# Tuning a helical minibinder against holo-[acyl-carrier-protein] synthase

The starting design is a 72-residue minibinder that lays two helices across a β-sheet of its target, holo-[acyl-carrier-protein] synthase from Bacillota. All structures and binding outcomes here are computed predictions, not laboratory measurements.

Target sequence: MIVSTGIDLIEICRIKKAVEKHTGFLDKILTAEEKKQYRERGGKAETVAGIFAAKEAASKVLGTGIGKVGWHDIVVLKNMEGVPSITLKNNALSVAKEKGIKHIHISITHTKELAMAYAIGENNSFKEGVSLDEKR

Starting binder: GISDEEIAKEMKEIRAQPKEFREKMVKKLKKEAKRLGPSEEEVHRIFMRDFKKLYAKYLREQKRKLEELKNQ

Predicted complex (target, then binder):
Amino acid sequence: MIVSTGIDLIEICRIKKAVEKHTGFLDKILTAEEKKQYRERGGKAETVAGIFAAKEAASKVLGTGIGKVGWHDIVVLKNMEGVPSITLKNNALSVAKEKGIKHIHISITHTKELAMAYAIGENNSFKEGVSLDEKR
Amino acid sequence: GISDEEIAKEMKEIRAQPKEFREKMVKKLKKEAKRLGPSEEEVHRIFMRDFKKLYAKYLREQKRKLEELKNQ
Repeated sequence: MIVSTGIDLIEICRIKKAVEKHTGFLDKILTAEEKKQYRERGGKAETVAGIFAAKEAASKVLGTGIGKVGWHDIVVLKNMEGVPSITLKNNALSVAKEKGIKHIHISITHTKELAMAYAIGENNSFKEGVSLDEKR
Repeated sequence: GISDEEIAKEMKEIRAQPKEFREKMVKKLKKEAKRLGPSEEEVHRIFMRDFKKLYAKYLREQKRKLEELKNQ
């Protein structure tokens, strides 16, 4: 069941400028593992912009935005099939548990100029042997 | 600064720009709807609602930036 959604849009040029202008910008946004994948994928600005948008979108699913839920608390990596996936840590994981969010699905796309991410928060309706729709 | 006519032209182009985004994302979401439980129609409807709000905000920001250039 969909519990919550989040969407974000970012201009790729803003990310490119931030990376060029501010030492440490990448480390602020990306975990070490994310940064490793980013480099292996060619170090492209649209990749960072996509991850940035994905973390923003996921934070909206959580209802917090980025703040107490930090950039490194929402981890965006591609799986073996090349599909982006979300892992929540620390404050992000705690908030997800409070809201009954079991999974956050993420879709990322871009043009030359813009990156967009759409996040869908899902719960597991089977929890400790109780189901809402099994009462018969 | 730029003219009112140039602003209108840029806004028309920006307004047309998101079609590729929308279509790509709808395609991905239709594939994922089977795992999410809701129907493809419901997932599409929710995405279109969220996308419309997002892009309206983006258009407003772009118009503001163009109006600022008019005054330089």

On the binder's first helix, F21 rests in a patch around target L9, T109 and L114, while M25 and L29 meet target Y118. Binder L36 and the loop residue P38 cover one end of the site, at target H105, I120 and I2. The second helix runs back along the sheet, setting F47, F51, L54 and Y58 against a band of target residues that includes Y118, M116, I7 and L9. Binder D50 hydrogen-bonds to target T5 and Y118, and binder Q62 and K65 pair with target E11.

Each variant is built from and compared with the parent sequence, meaning the best design so far.

## The ends of the helices and their connecting loop

The first variant combines L29F, at a leucine lying against target Y118, with L36V, at a leucine touching target H105 and I120. The pair is expected to hurt binding severely. No reliable binding pose emerges, so there are no new contacts to read. A rigid phenyl ring may crowd the target tyrosine, but the effects of the two mutations cannot be separated.

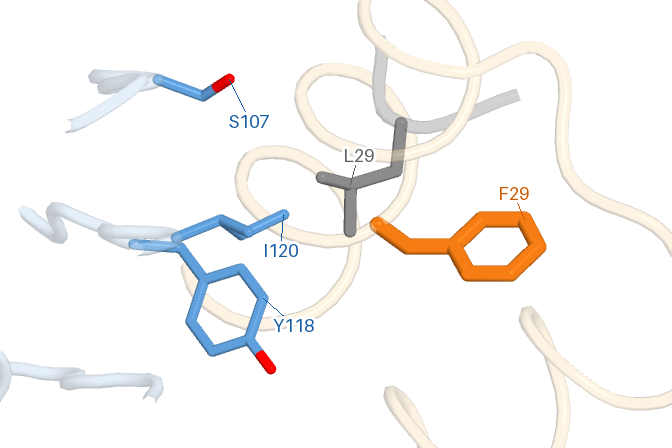
L29F is laid onto the earlier design's pose beside target S107, Y118 and I120, with the old side chain gray, the new one orange and target residues blue. Here and below, any dashes link polar atoms that lie close in one sampled model; a bond that most other predictions lack is treated as absent in the text.

P38L replaces the loop proline that touches target I2. This mutation is expected to help, and it enters the parent sequence. Leucine meets the same isoleucine, so the contacts alone do not explain the gain. Its longer nonpolar side chain may fit that surface better, or the loop may settle more easily without proline's backbone constraint.

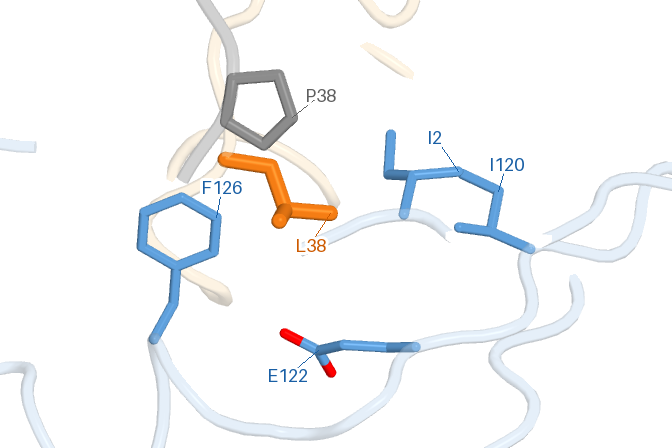
P38L is shown with target I2, I120, E122 and F126.

Next, E32L changes a first-helix glutamate with no stable target partner, and I46L changes a second-helix isoleucine that contacts target T5. Together they are expected to help, and both are carried forward. L32 now lies against target H105. L46 keeps its contact with target T5, reaches target I2 and makes a backbone hydrogen bond to target Y118. Fuller coverage of the sheet is a plausible reason, although neither mutation can be credited alone.

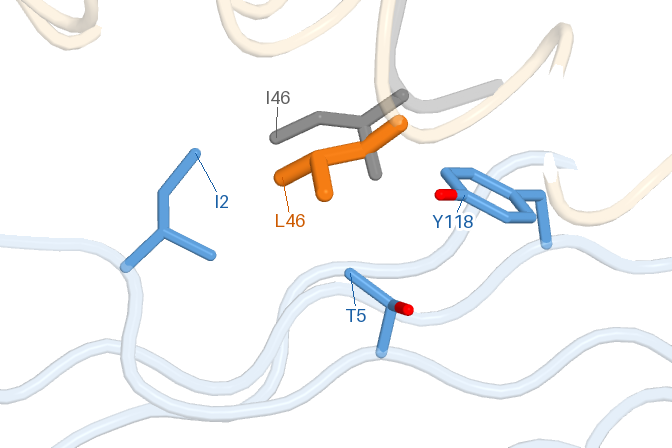
I46L is shown with target I2, T5 and Y118.

## Along the faces of the two helices

L29F, at the leucine beside target Y118, is now paired with Y58L, at a tyrosine that spans target L9, E11 and L114. This variant is expected to hurt badly and is dropped. It cannot be placed on the target with confidence. Both variants containing L29F fare poorly, which casts suspicion on extra bulk at binder position 29, though losing the broad tyrosine ring could also matter.

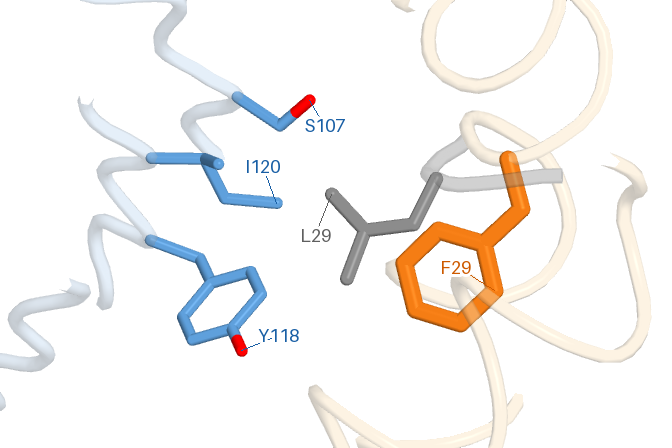
L29F is shown with target S107, Y118 and I120.

K34E reverses the charge of a first-helix lysine that makes no lasting contact with the target. Predicted binding stays about the same, so the parent sequence keeps K34. The glutamate finds no steady partner either, which probably explains the indifference. Elsewhere, binder K28 gains packing against target I108 and T109 without evident benefit.

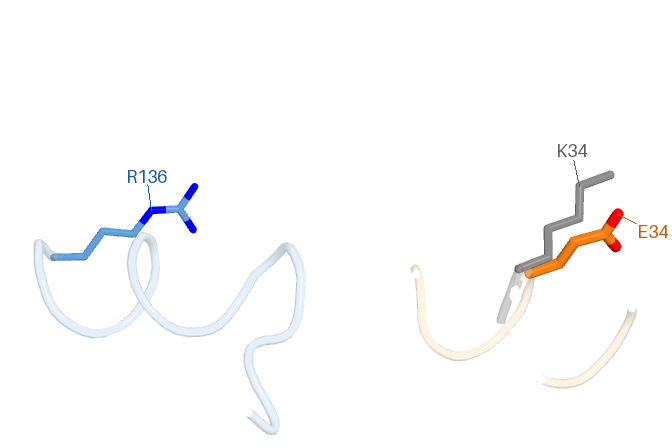
K34E is shown with target R136.

F47R replaces a second-helix phenylalanine that sits on target I7, M116 and Y118 and has a backbone hydrogen bond to that tyrosine. The mutation is expected to hurt greatly, and F47 stays. The model yields no dependable pose. One reading is that arginine's long, positively charged side chain is hard to accommodate over this largely nonpolar part of the sheet.

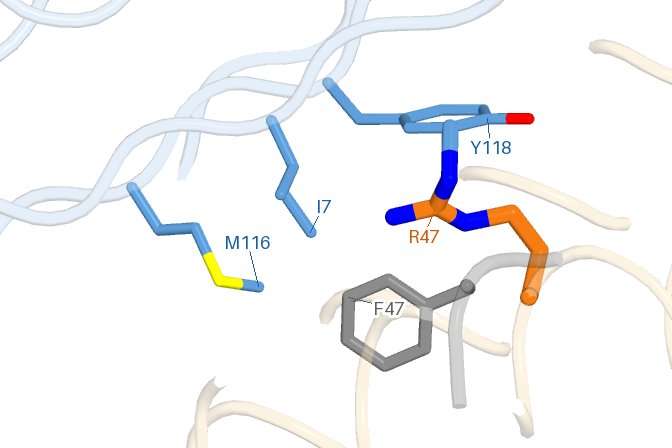
F47R is shown with target I7, M116 and Y118.

## The first helix, from target H105 to the T111 turn

E10R alters a glutamate with no persistent target contact, while L36S shortens a leucine resting on target H105. The combination is expected to help and becomes the parent sequence. R10 remains without a partner, but S36 hydrogen-bonds to the histidine. Binder K28, L29 and L38 also gain contacts with target T109, S107 and H105, respectively. A small polar residue may let this end of the helix seat better, though an electrostatic contribution from E10R cannot be excluded.

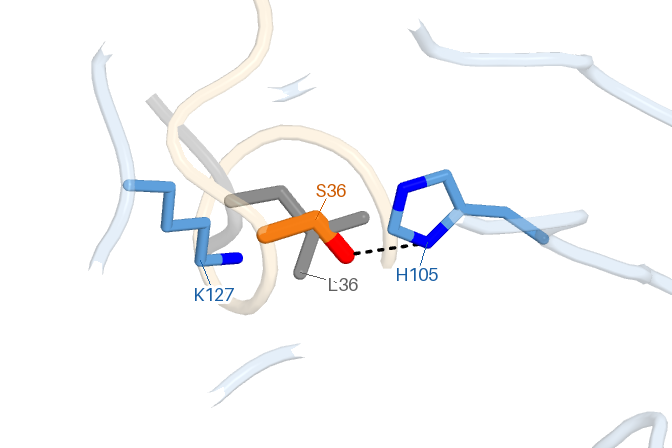
L36S is shown with target H105 and K127.

F21A removes a ring that touches target L9, T109, H110, T111, L114, A115 and M116. It is expected to help, and the alanine is kept. A21 touches only target M116, but binder P18 now settles on target L9 and L114, and binder Q17 leans on target E113. Binder L29 loses its contact with target S107. The ring may have propped the helix away from the target's turn, a reminder that a residue with many neighbors is not necessarily the best fit.

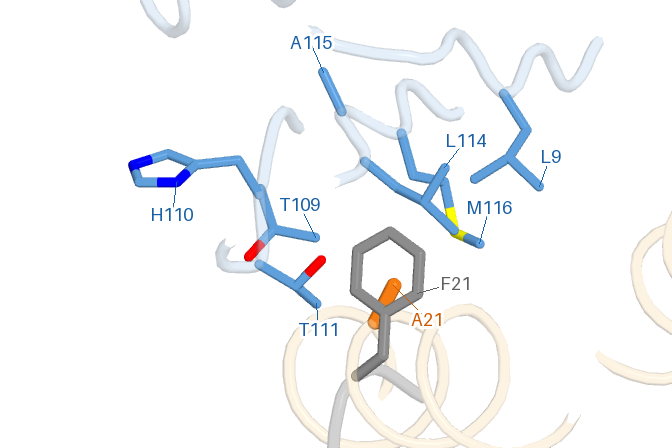
F21A is shown with target L9, T109, H110, T111, L114, A115 and M116.

## Around the rim of the interface

Q17S shortens the glutamine lying against target E113, and E42R reverses the charge of a glutamate that touches target I2. The pair is expected to make little difference and is not retained. S17 only grazes target T111, E113 and L114, while R42 brushes target I2, L132 and D133. The original contacts at these rim positions probably contribute little.

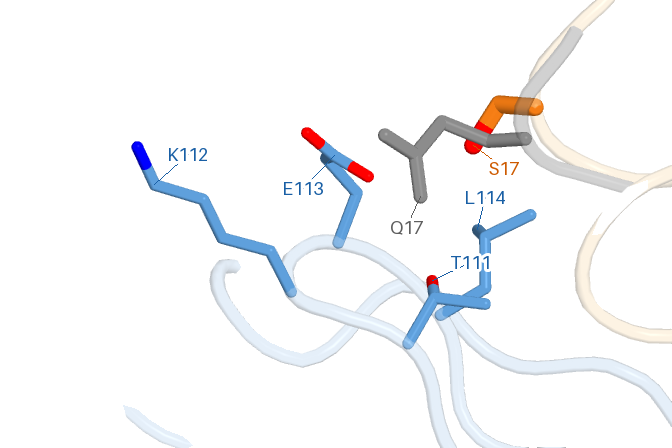
Q17S is shown with target T111, K112, E113 and L114.

V43L enlarges a second-helix valine in contact with target I120. The expected effect is neutral, so valine remains. Leucine meets the same residue, while binder L38 trades target I120 for I2, and binder K28 and S36 lose their hydrogen bonds to the target. The added bulk seems to rearrange the fit without improving it.

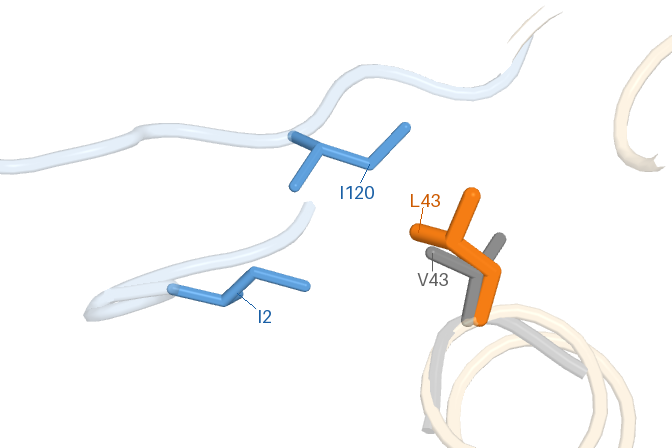
V43L is shown with target I2 and I120.

K28V replaces a lysine that lies along target I108 and T109 and hydrogen-bonds to the backbone of I108. This is expected neither to help nor to hurt, leaving the parent sequence as it is. Valine makes only a glancing contact with target S107. The lysine's hydrogen bond may be worth little because water can satisfy the same groups.

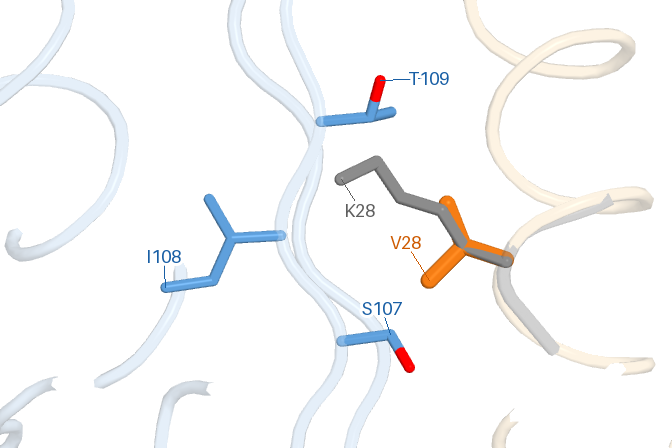
K28V is shown with target S107, I108 and T109.

## The second helix across the sheet

R49Y removes an arginine that hydrogen-bonds to target T5, and L54R replaces a leucine on target I7 and L9. Binding is predicted to be about unchanged, and neither mutation is adopted. Y49 has no stable partner, and binder L38 loses contact with target H105. R54 preserves the leucine's packing and hydrogen-bonds to the backbone of target L9, but it also approaches the positive charge of target K60. These gains and costs may cancel.

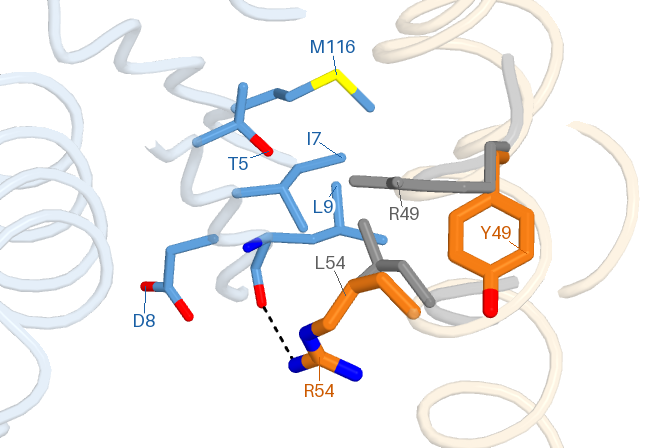
L54R and R49Y are shown with target T5, I7, D8, L9 and M116.

S36V changes the serine bonded to target H105, while F47E replaces the ring over target I7, M116 and Y118. The variant is expected to bind about as well as the parent sequence, which stands. V36 rests against the histidine, and E47 retains packing and the backbone hydrogen bond with target Y118. Binder K28, R35 and L38 lose packing against target I108, V83 and H105, respectively. Unless S36V is compensating, the ring is dispensable, and the trouble with F47R more likely lies in arginine's length or positive charge.

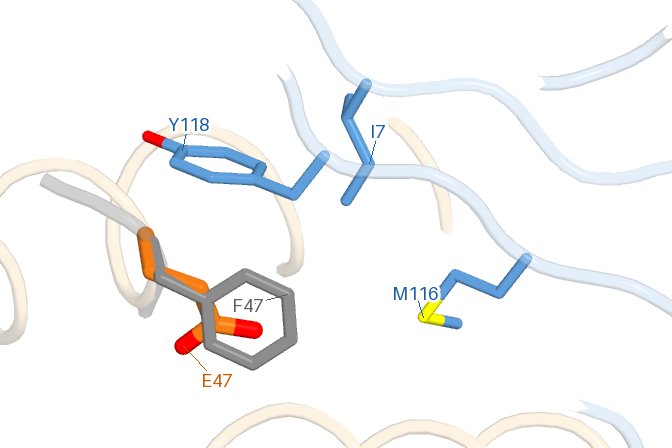
F47E is shown with target I7, M116 and Y118.

## Beside the strand and turn from target H105 to E113

K28N shortens the lysine that contacts target I108 and T109, and L32Q puts an amide in place of the leucine covering target H105, I106 and S107. No real change in binding is expected, and the mutations are set aside. N28 keeps the hydrogen bond to the backbone of target I108. Q32 stays against target H105 and hydrogen-bonds to target S107 and the I106 backbone. Polar bonding appears able to stand in for packing along this strand.

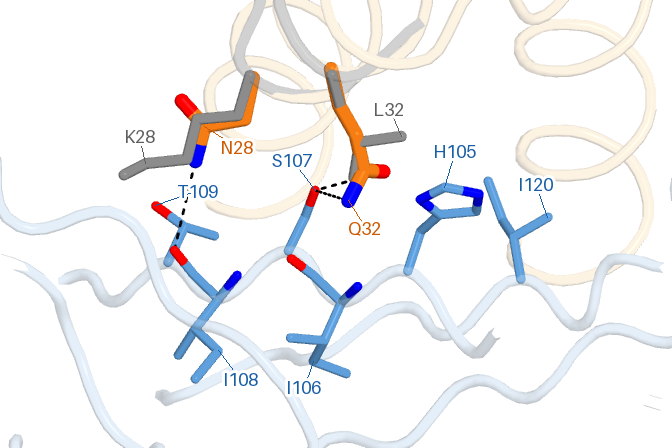
L32Q and K28N are shown with target H105, I106, S107, I108, T109 and I120.

Q17E adds a charge where glutamine touches target E113, and Y55E replaces a tyrosine with no steady role at the interface. The prediction is again level with the parent sequence, so neither is kept. E17 hydrogen-bonds to target T111 and the E113 backbone and rests against target E113 and L114, while E55 stays unengaged. Repulsion from target E113, along with packing lost at binder P18, A21 and K28, may offset the new bonds.

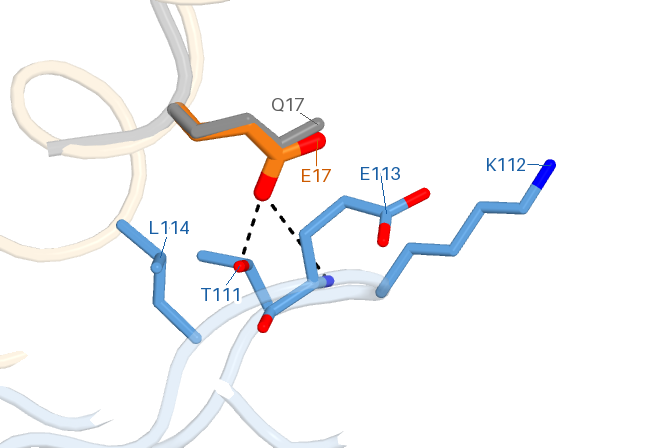
Q17E is shown with target T111, K112, E113 and L114.

K24A trims a lysine that touches target T109 and bonds to the backbone of target H110, while L29V shrinks the leucine on target Y118. The pair is expected to be roughly neutral and is not carried forward. Both smaller residues keep their packing partners, although the hydrogen bond disappears. Binder S36 gains packing on target H105 as binder L38 loses it, and binder R35 leaves target V83. Binder position 29 seems to accept a smaller side chain more readily than a larger one.

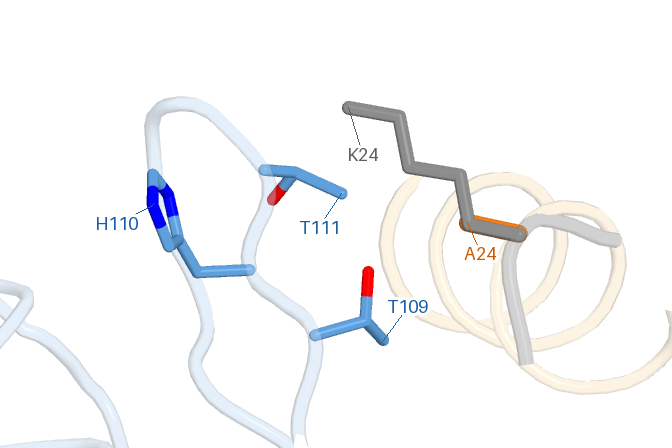
K24A is shown with target T109, H110 and T111.

## The interface as a whole

The best design carries E10R, F21A, E32L, L36S, P38L and I46L. It is predicted to bind far better than the starting design, and its interface is modelled with confidence.

Final binder: GISDEEIAKRMKEIRAQPKEAREKMVKKLKKLAKRSGLSEEEVHRLFMRDFKKLYAKYLREQKRKLEELKNQ

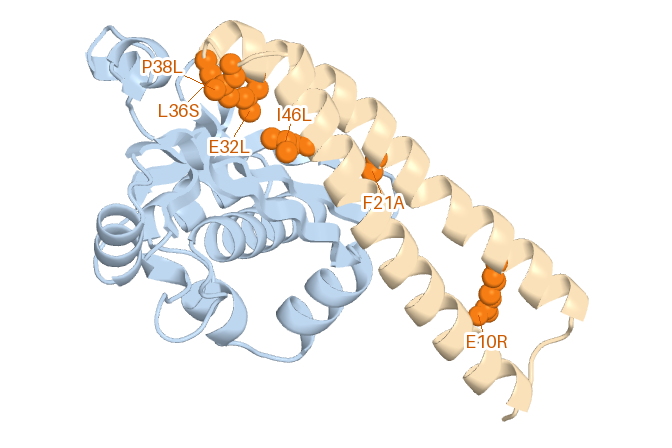
The final complex is shown with the target pale blue, the binder pale orange and the side chains that differ from the start as orange spheres.

The predictions favor a binder that covers the target's I7, L9, M116 and Y118 surface with mostly nonpolar side chains, here M25, L29, F47, F51, L54 and Y58. Binder D50 bonds to target T5 and Y118, and binder Q62 and K65 to target E11, though no variant tests these three positions, M25 or F51.

Near target I2 and H105, the favored binder has leucine at 38, leucines at 32 and 46 (tested together) and serine at 36 (tested with R10). At binder position 21, alanine is preferred to phenylalanine, apparently letting P18 reach the target. Binder positions 17, 24, 28, 42 and 49 tolerate the substitutions tried, and extra hydrogen bonds do not reliably improve predicted binding. The changes to avoid are arginine at binder position 47 and probably phenylalanine at 29, while L36V and Y58L remain uncertain because each was tried only alongside L29F.